Editing a minibinder against the ribonuclease P protein component

The starting design is a helical minibinder of 89 residues, modelled against the ribonuclease P protein component of a Clostridiaceae bacterium.

Target sequence: MMTRAGRLTNNRDFTRVYRKGTWKRGRFIGLHFLKHRGRYASGSARVGFTVNRSLKNAVERNRMKRLLREAFRLSQLIIMPGVDMVVSGRWKKESEPRLPDLIDELQKLITEAGIGSIASPCEKNISENNLD

Starting design: QNEEGKLEFLEYLFNMIEEPEADKLYEIIEKEFEEGKVMEELEELMEASEEKDISSEEMKEIMRNVLRARKGKGASGKEYLKALIKAIQ

The binder's first helix lays Glu8, Phe9 and Tyr12 around target Tyr18, then hydrogen-bonds to the target backbone at Val51 and Arg53. Acidic side chains on the second helix meet target Arg53 and Lys56, while those on the third meet target Arg16, Arg19 and Lys20. The fourth helix reaches target Thr9 and Asn11. Every structure and every effect on binding described here comes from computation, not from experiment.

1. How would you characterise the impact on the bound state of isoleucine in place of the binder's Phe9, threonine in place of Leu13, aspartate in place of Asn15 and valine in place of Glu50? It is predicted to be greatly destabilised, so the starting design stays. No reliable pose emerges, leaving only the old contacts as clues. Valine cannot form the salt bridges of Glu50 to target Arg16, Arg19 and Lys20, and isoleucine lacks the ring that lies against target Tyr18. Aspartate may also be a poor partner for the backbone of target Val51. No single edit can be blamed.

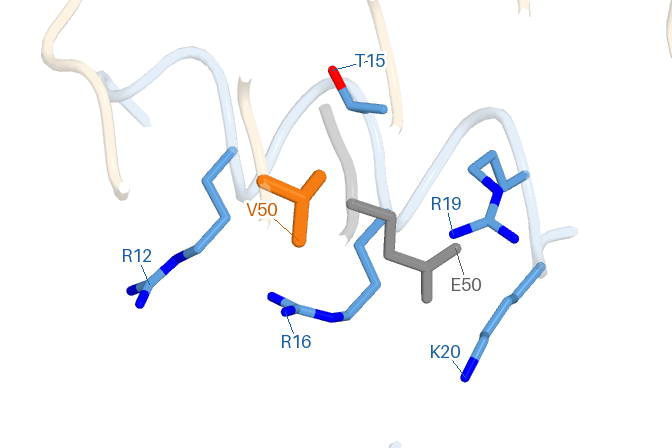
Valine in place of Glu50 near target Arg16, Arg19 and Lys20, with the old side chain gray, the new one orange and target residues blue. The close-ups each come from a single predicted structure, whose polar contacts are dashed; only those that persist from model to model count as bonds in the text.

2. Does phenylalanine in place of Glu8, with asparagine in place of Asp23, strengthen or weaken the complex? It strengthens the modelled complex, and both edits are carried forward. Position 8 trades its salt bridge with target Arg90 for packing against that residue, keeps target Tyr18 and His32, and adds target Trp23. A ring plausibly suits this aromatic patch better than a carboxylate. Asn23 meanwhile holds target Arg53 by a hydrogen bond instead of a salt bridge, and may share the credit.

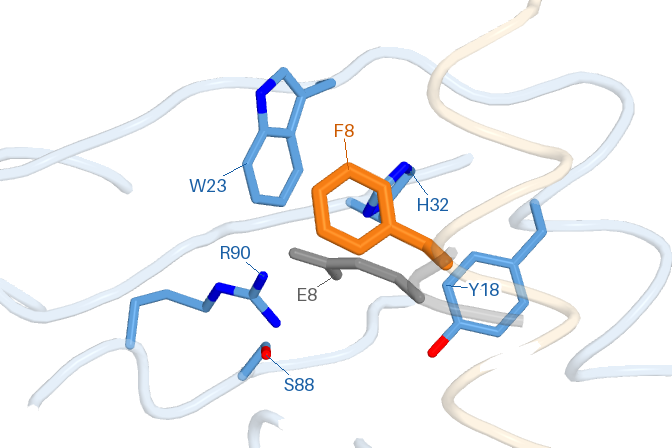
Phenylalanine in place of Glu8, among target Tyr18, Trp23, His32 and Arg90.

3. Would you keep or drop the design with alanine in place of Gly5 and methionine in place of Ser56? Keep it; predicted binding improves, making it the best design so far. Ser56 hydrogen-bonds to the backbone of target Thr9, whereas the longer methionine spreads over target Thr9, Asn10, Asn11 and Phe14. Ala5 only grazes target Tyr18, but alanine favors a helix more than glycine does, so either edit could be helping.

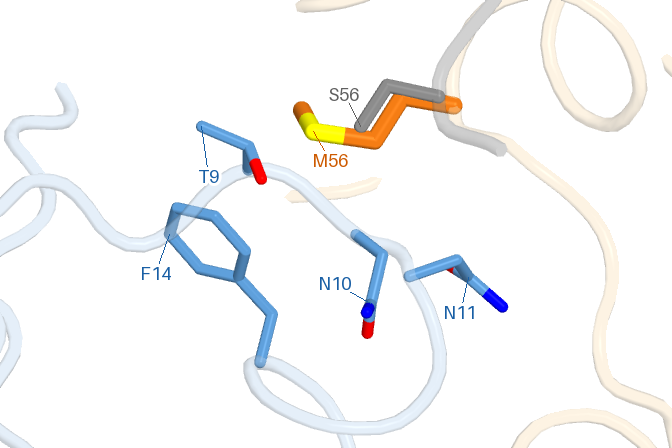
Methionine in place of Ser56, beside target Thr9, Asn10, Asn11 and Phe14.

4. Is the design with phenylalanine in place of Tyr26 and glutamine in place of Met56 a stronger or weaker binder than the best design so far? Neither; it is predicted to be about on par and is not adopted. Phe26 still rests against target Arg53, and Gln56 covers much the same surface as methionine, apart from target Asn10. Similar shapes seem to do similar work here.

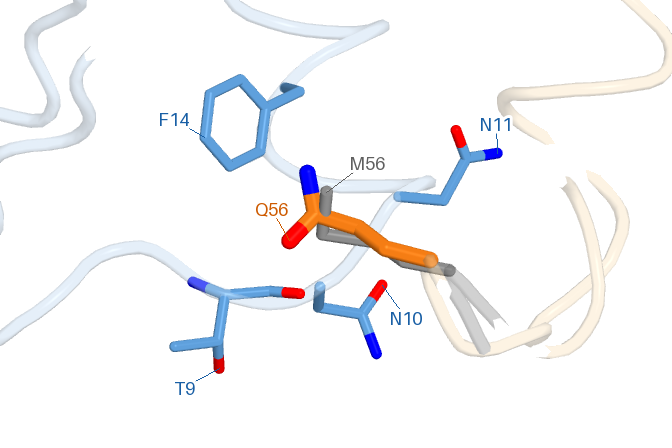
Glutamine in place of Met56, beside target Thr9, Asn10, Asn11 and Phe14.

5. What happens to the bound state with alanine in place of Asn15 and aspartate in place of Glu50? It is sharply destabilised in the prediction, and the edits are discarded. Alanine cannot make the side-chain hydrogen bond from Asn15 to the backbone of target Val51. The shorter Asp50 still pairs with target Arg16 and Arg19 but no longer with Lys20. Since position 50 retains most of its role, the missing backbone bond is a likely cause, though it is not isolated.

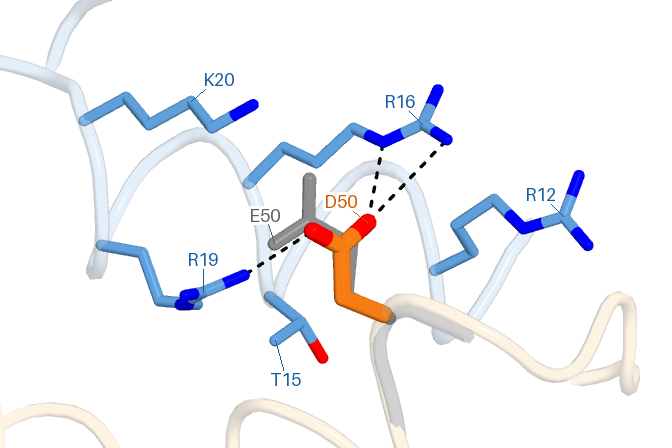
Aspartate in place of Glu50, near target Arg12, Arg16, Arg19 and Lys20.

6. Do glutamine in place of Glu18, phenylalanine in place of Asn23, histidine in place of Tyr26 and methionine in place of Glu47 strengthen or weaken the complex? They are predicted to weaken it, and none is kept. Glu18 and Glu47 give up their salt bridges to target Arg61 and Arg19 respectively. Phe23 lies against target Arg53 and Lys56, and the hydrogen bond to that arginine now comes from His26. These contacts apparently do not repay the loss of acids facing a basic surface.

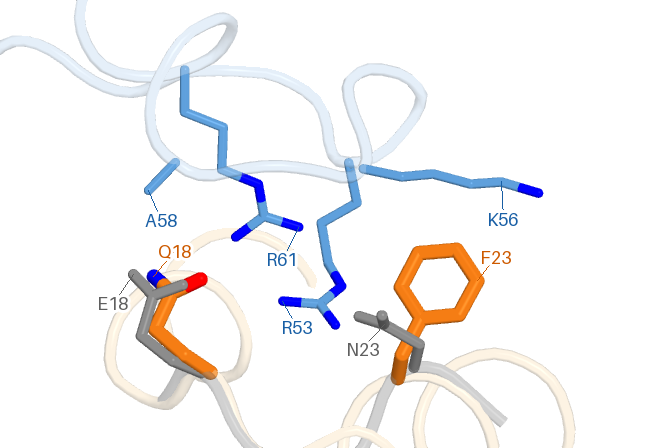
Phenylalanine in place of Asn23 and glutamine in place of Glu18, with target Arg53, Lys56, Ala58 and Arg61.

7. Would you keep or drop lysine in place of Glu4 together with alanine in place of Asp53? Drop them; computed binding suffers badly. Glu4 packs against and hydrogen-bonds to target Trp23, and binder Asp53 leans on target Arg12, but neither replacement holds a lasting contact. The binder also shifts, and Glu47 stops packing against target Arg19. Both edits make the binder less negative, which probably suits this arginine-rich face poorly.

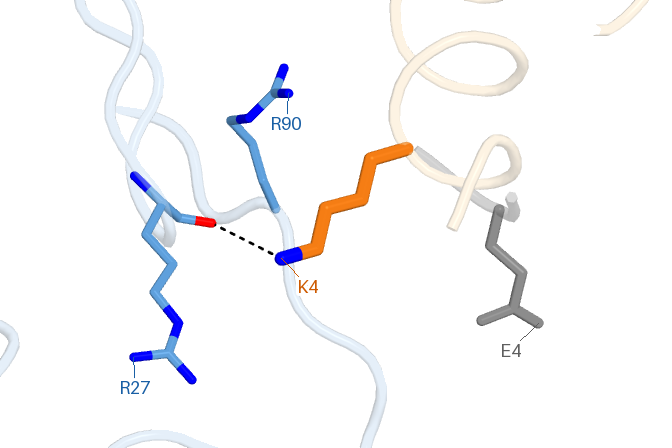
Lysine in place of Glu4, with the old binder laid onto the new pose and target Arg27 and Arg90 drawn.

8. Is the design with arginine in place of Glu11 and valine in place of Ile17 a stronger or weaker binder than the best design so far? Much weaker, by prediction, so it is set aside. Glu11 sits against target Asn52 and Arg53, bonds to the latter's backbone and forms a salt bridge with target Arg90. Arginine retains only a glancing contact with target Arg53. Position 17 hardly meets the target either way, so the charge reversal is the likelier cause.

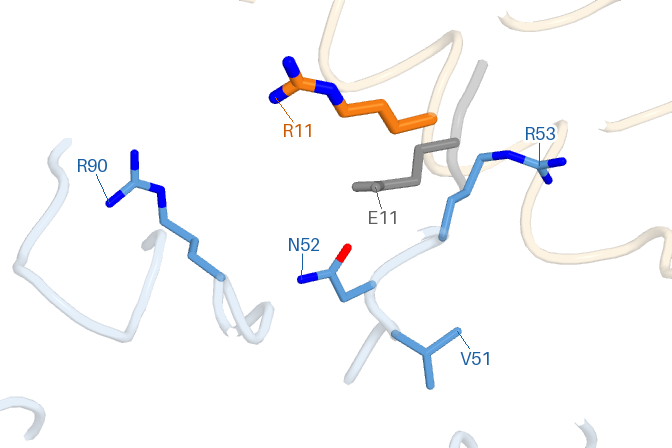
Arginine in place of Glu11, near target Asn52, Arg53 and Arg90.

9. How does the bound state respond to tyrosine in place of Phe9, aspartate in place of Glu11, valine in place of Ser49 and valine in place of Ile54? It is predicted to be stabilised, and all four edits enter the best design so far. Tyr9 preserves the ring's packing against target Thr15 and Tyr18 and adds a hydrogen bond to that threonine. Val54 gains a backbone hydrogen bond to target Asn11, while Asp11 and Val49 keep their predecessors' contacts. Elsewhere, Glu4 loses its hydrogen bond to target Trp23 but pairs with target Arg25, and Glu50 and Glu51 lose backbone bonds to target Arg12. The gain belongs to the whole set.

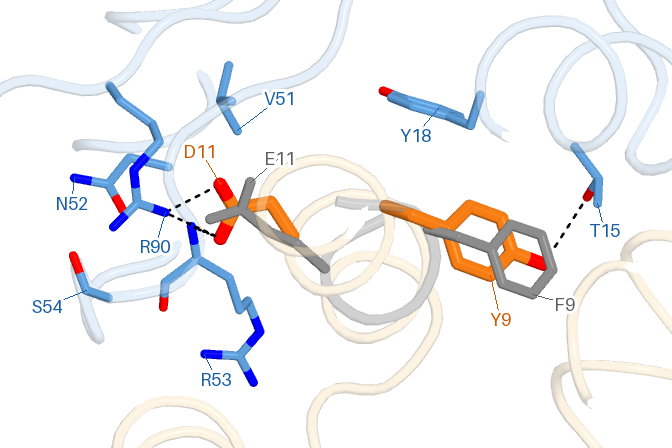
Aspartate in place of Glu11 and tyrosine in place of Phe9, with target Thr15, Tyr18, Asn52, Arg53 and Arg90.

10. Does threonine in place of Glu47, with arginine in place of Ser55, strengthen or weaken the complex? It does neither appreciably in the model, and the edits are not taken up. Thr47 stays against target Arg19, with a hydrogen bond that may make up for the lost salt bridge. Position 55 only brushes target Asn11 before and after.

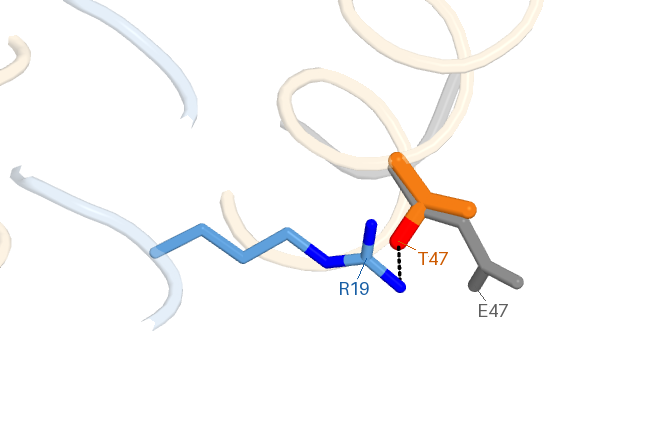
Threonine in place of Glu47, beside target Arg19.

11. Would you keep or drop the design with aspartate in place of Glu4, lysine in place of Tyr12, valine in place of Ala22 and glutamine in place of Met56? Drop it; expected binding falls steeply. Lys12 still reaches target Phe14 and adds target Thr50, but loses the tyrosine's hydrogen bond to target Asn11 and its packing against target Tyr18. Asp4 lacks the salt bridge to target Arg25, while Val22 and Gln56 make only faint contact. Replacing a ring with a positive charge is a plausible main cost.

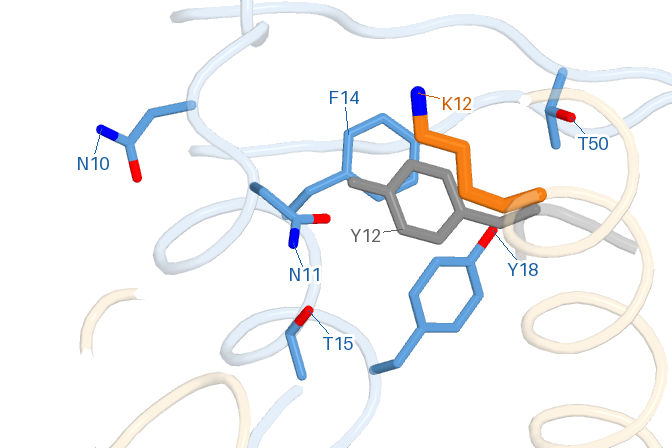
Lysine in place of Tyr12, among target Asn11, Phe14, Tyr18 and Thr50.

12. With methionine in place of Phe8 and histidine in place of Ala22, is the binder stronger or weaker than the best design so far? It is predicted to be weaker, and neither edit stays. Met8 touches target Tyr18, Trp23 and His32 but gives up target Gly30, Ser88 and Arg90, suggesting that a flexible chain fills the site less well than a flat ring. His22 finds no steady partner, and nearby Asn23 and Tyr26 on the binder lose some packing, so it may contribute too.

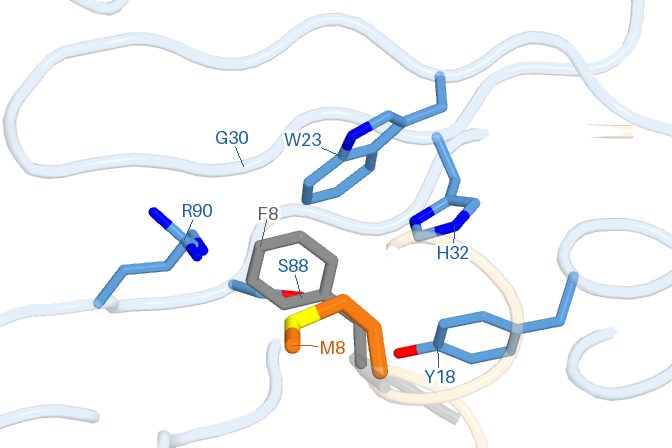
Methionine in place of Phe8, among target Tyr18, Trp23, Gly30, His32, Ser88 and Arg90.

13. How would you characterise the bound state after putting asparagine in place of Glu4, asparagine in place of Phe8, glutamate in place of the binder's Phe14 and alanine in place of Met56? It is heavily destabilised in the computation, and the design is dropped. The binder cannot be placed with confidence, so its new contacts are unknown. The edits remove the ring on the aromatic patch, the ring against target Arg53, the acid paired with target Arg25 and the long side chain against target Asn11, probably too much to lose together.

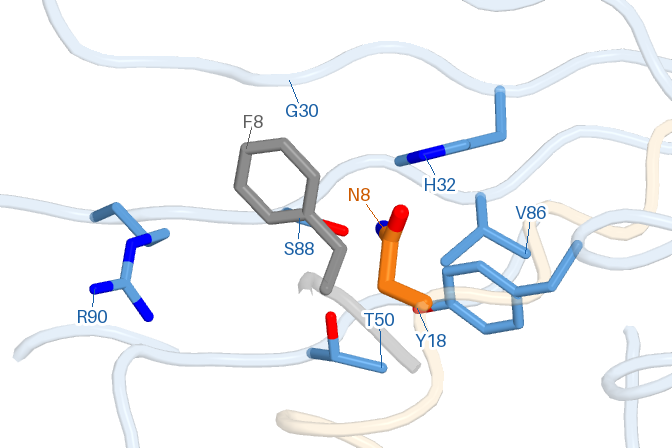
Asparagine in place of Phe8, laid onto the earlier design's pose near target Tyr18, His32, Ser88 and Arg90.

14. Do valine in place of Ala5, methionine in place of Leu7, alanine in place of Tyr9 and phenylalanine in place of Tyr26 strengthen or weaken the complex? They are predicted to weaken it greatly and are left behind. The model settles on no dependable arrangement. Judging from the old contacts, Ala9 is too small to cover target Thr15 and Tyr18, and Phe26 has no hydroxyl to offer target Arg90. The edits at positions 5 and 7 could also disturb packing against target Trp23 and Arg90.

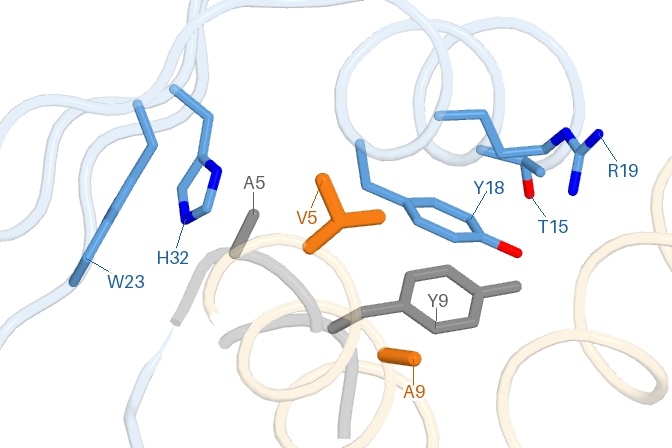
Valine in place of Ala5 and alanine in place of Tyr9, with target Thr15, Tyr18, Trp23 and His32.

15. Would you keep or drop valine in place of Ile17, glutamine in place of Met59, glutamate in place of Arg68 and phenylalanine in place of Arg70? Either way; predicted binding hardly shifts, and the best design so far stays as it is. Position 17 bonds to target Arg53 through its backbone, which valine preserves, and positions 68 and 70 have no regular contact with the target. Gln59 adds a hydrogen bond to target Asn11, perhaps offset by Phe8 losing its packing against target Tyr18.

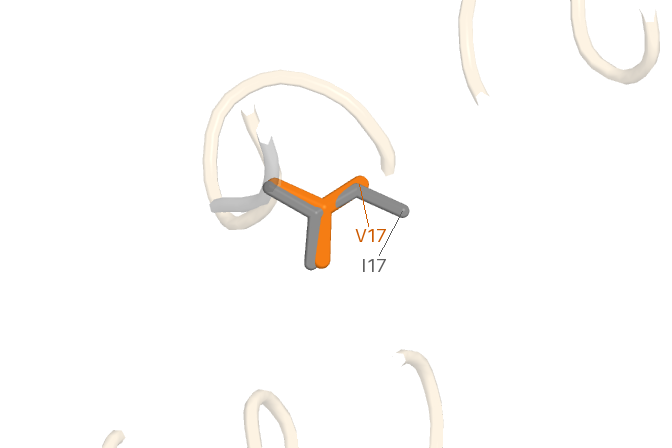
Valine in place of Ile17, with no target residue near enough to be drawn.

16. Is the design with alanine in place of Gln1 and alanine in place of Glu50 a stronger or weaker binder than the best design so far? Neither; it is computed to be roughly level and is not adopted. Gln1 has only a slight contact with target Trp23 to lose. Yet the salt bridges from Glu50 to target Arg16, Arg19 and Lys20 vanish, as does the one from Glu47 to target Arg19. The contacts do not explain why this costs so little. The result does suggest that the edits accompanying those at position 50 matter more in designs 1 and 5.

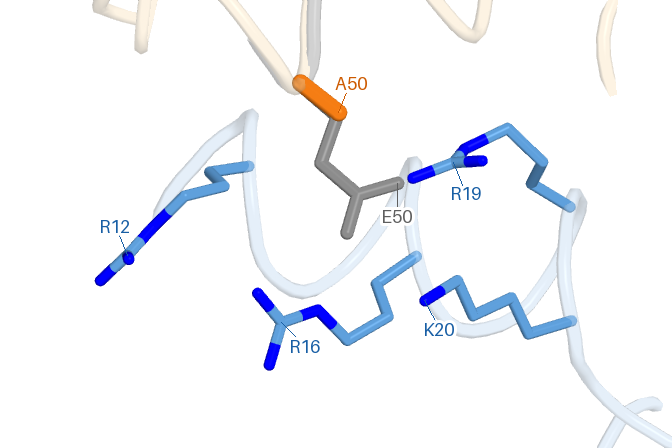
Alanine in place of Glu50, near target Arg12, Arg16, Arg19 and Lys20.

17. What is the impact on the bound state of threonine in place of Tyr9 and glutamine in place of Tyr26? It is predicted to be severely destabilised, and both edits are dropped. No trustworthy pose is available. Tyr9 covers target Thr15 and Tyr18, while Tyr26 lies against target Arg53 and Ser54 and hydrogen-bonds to target Arg90. Both replacements can form hydrogen bonds, so lost ring surface is a reasonable explanation, though the two positions cannot be separated.

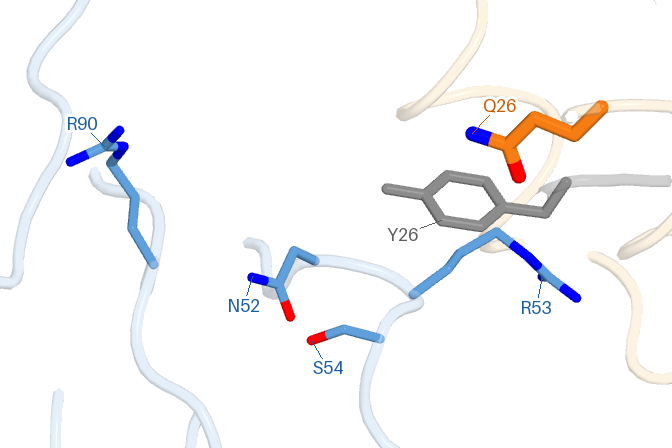
Glutamine in place of Tyr26, near target Asn52, Arg53, Ser54 and Arg90.

The best design overall is design 9, which also carries the edits of designs 2 and 3. It is predicted to bind far better than the starting design, and its interface is modelled with confidence.

Final design: QNEEAKLFYLDYLFNMIEEPEANKLYEIIEKEFEEGKVMEELEELMEAVEEKDVSMEEMKEIMRNVLRARKGKGASGKEYLKALIKAIQ

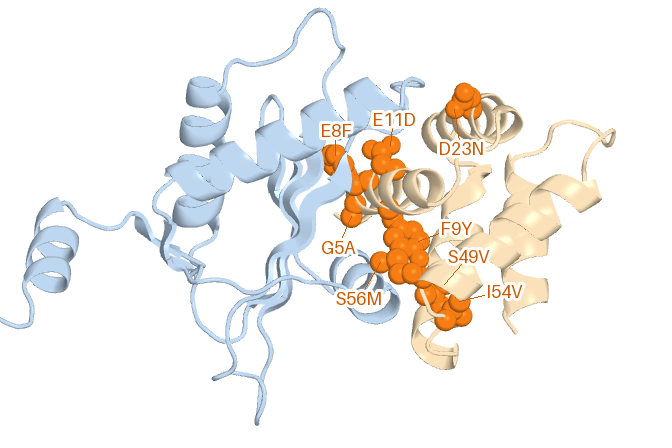
The whole final complex, with the target pale blue, the binder pale orange and side chains that differ from the start as orange spheres.

What, then, does this target want from a binder? The predictions favor aromatic side chains on the first helix, with Phe8, Tyr9 and Tyr12 gathered around target Tyr18 and the tyrosines hydrogen-bonding to target Thr15 and Asn11. Along target Val51 to Arg53, they favor rings at binder positions 14 and 26, an asparagine at 15 to bond to the target backbone, and an acid of either length at 11 to pair with target Arg90. Alanine at 5 and a long side chain at 56 are favored as a pair.

Around that core, the favored design places Glu4, Glu18 and Asp53 opposite target Arg25, Arg61 and Arg12. Not every salt bridge appears necessary, since those from binder positions 47 and 50 can go with little predicted change. Because the edits come in groups, each preference is an inference, but the predictions argue against replacing the central rings with non-aromatic side chains, removing the amide at position 15, or putting positive charge at binder positions 4, 11 or 12.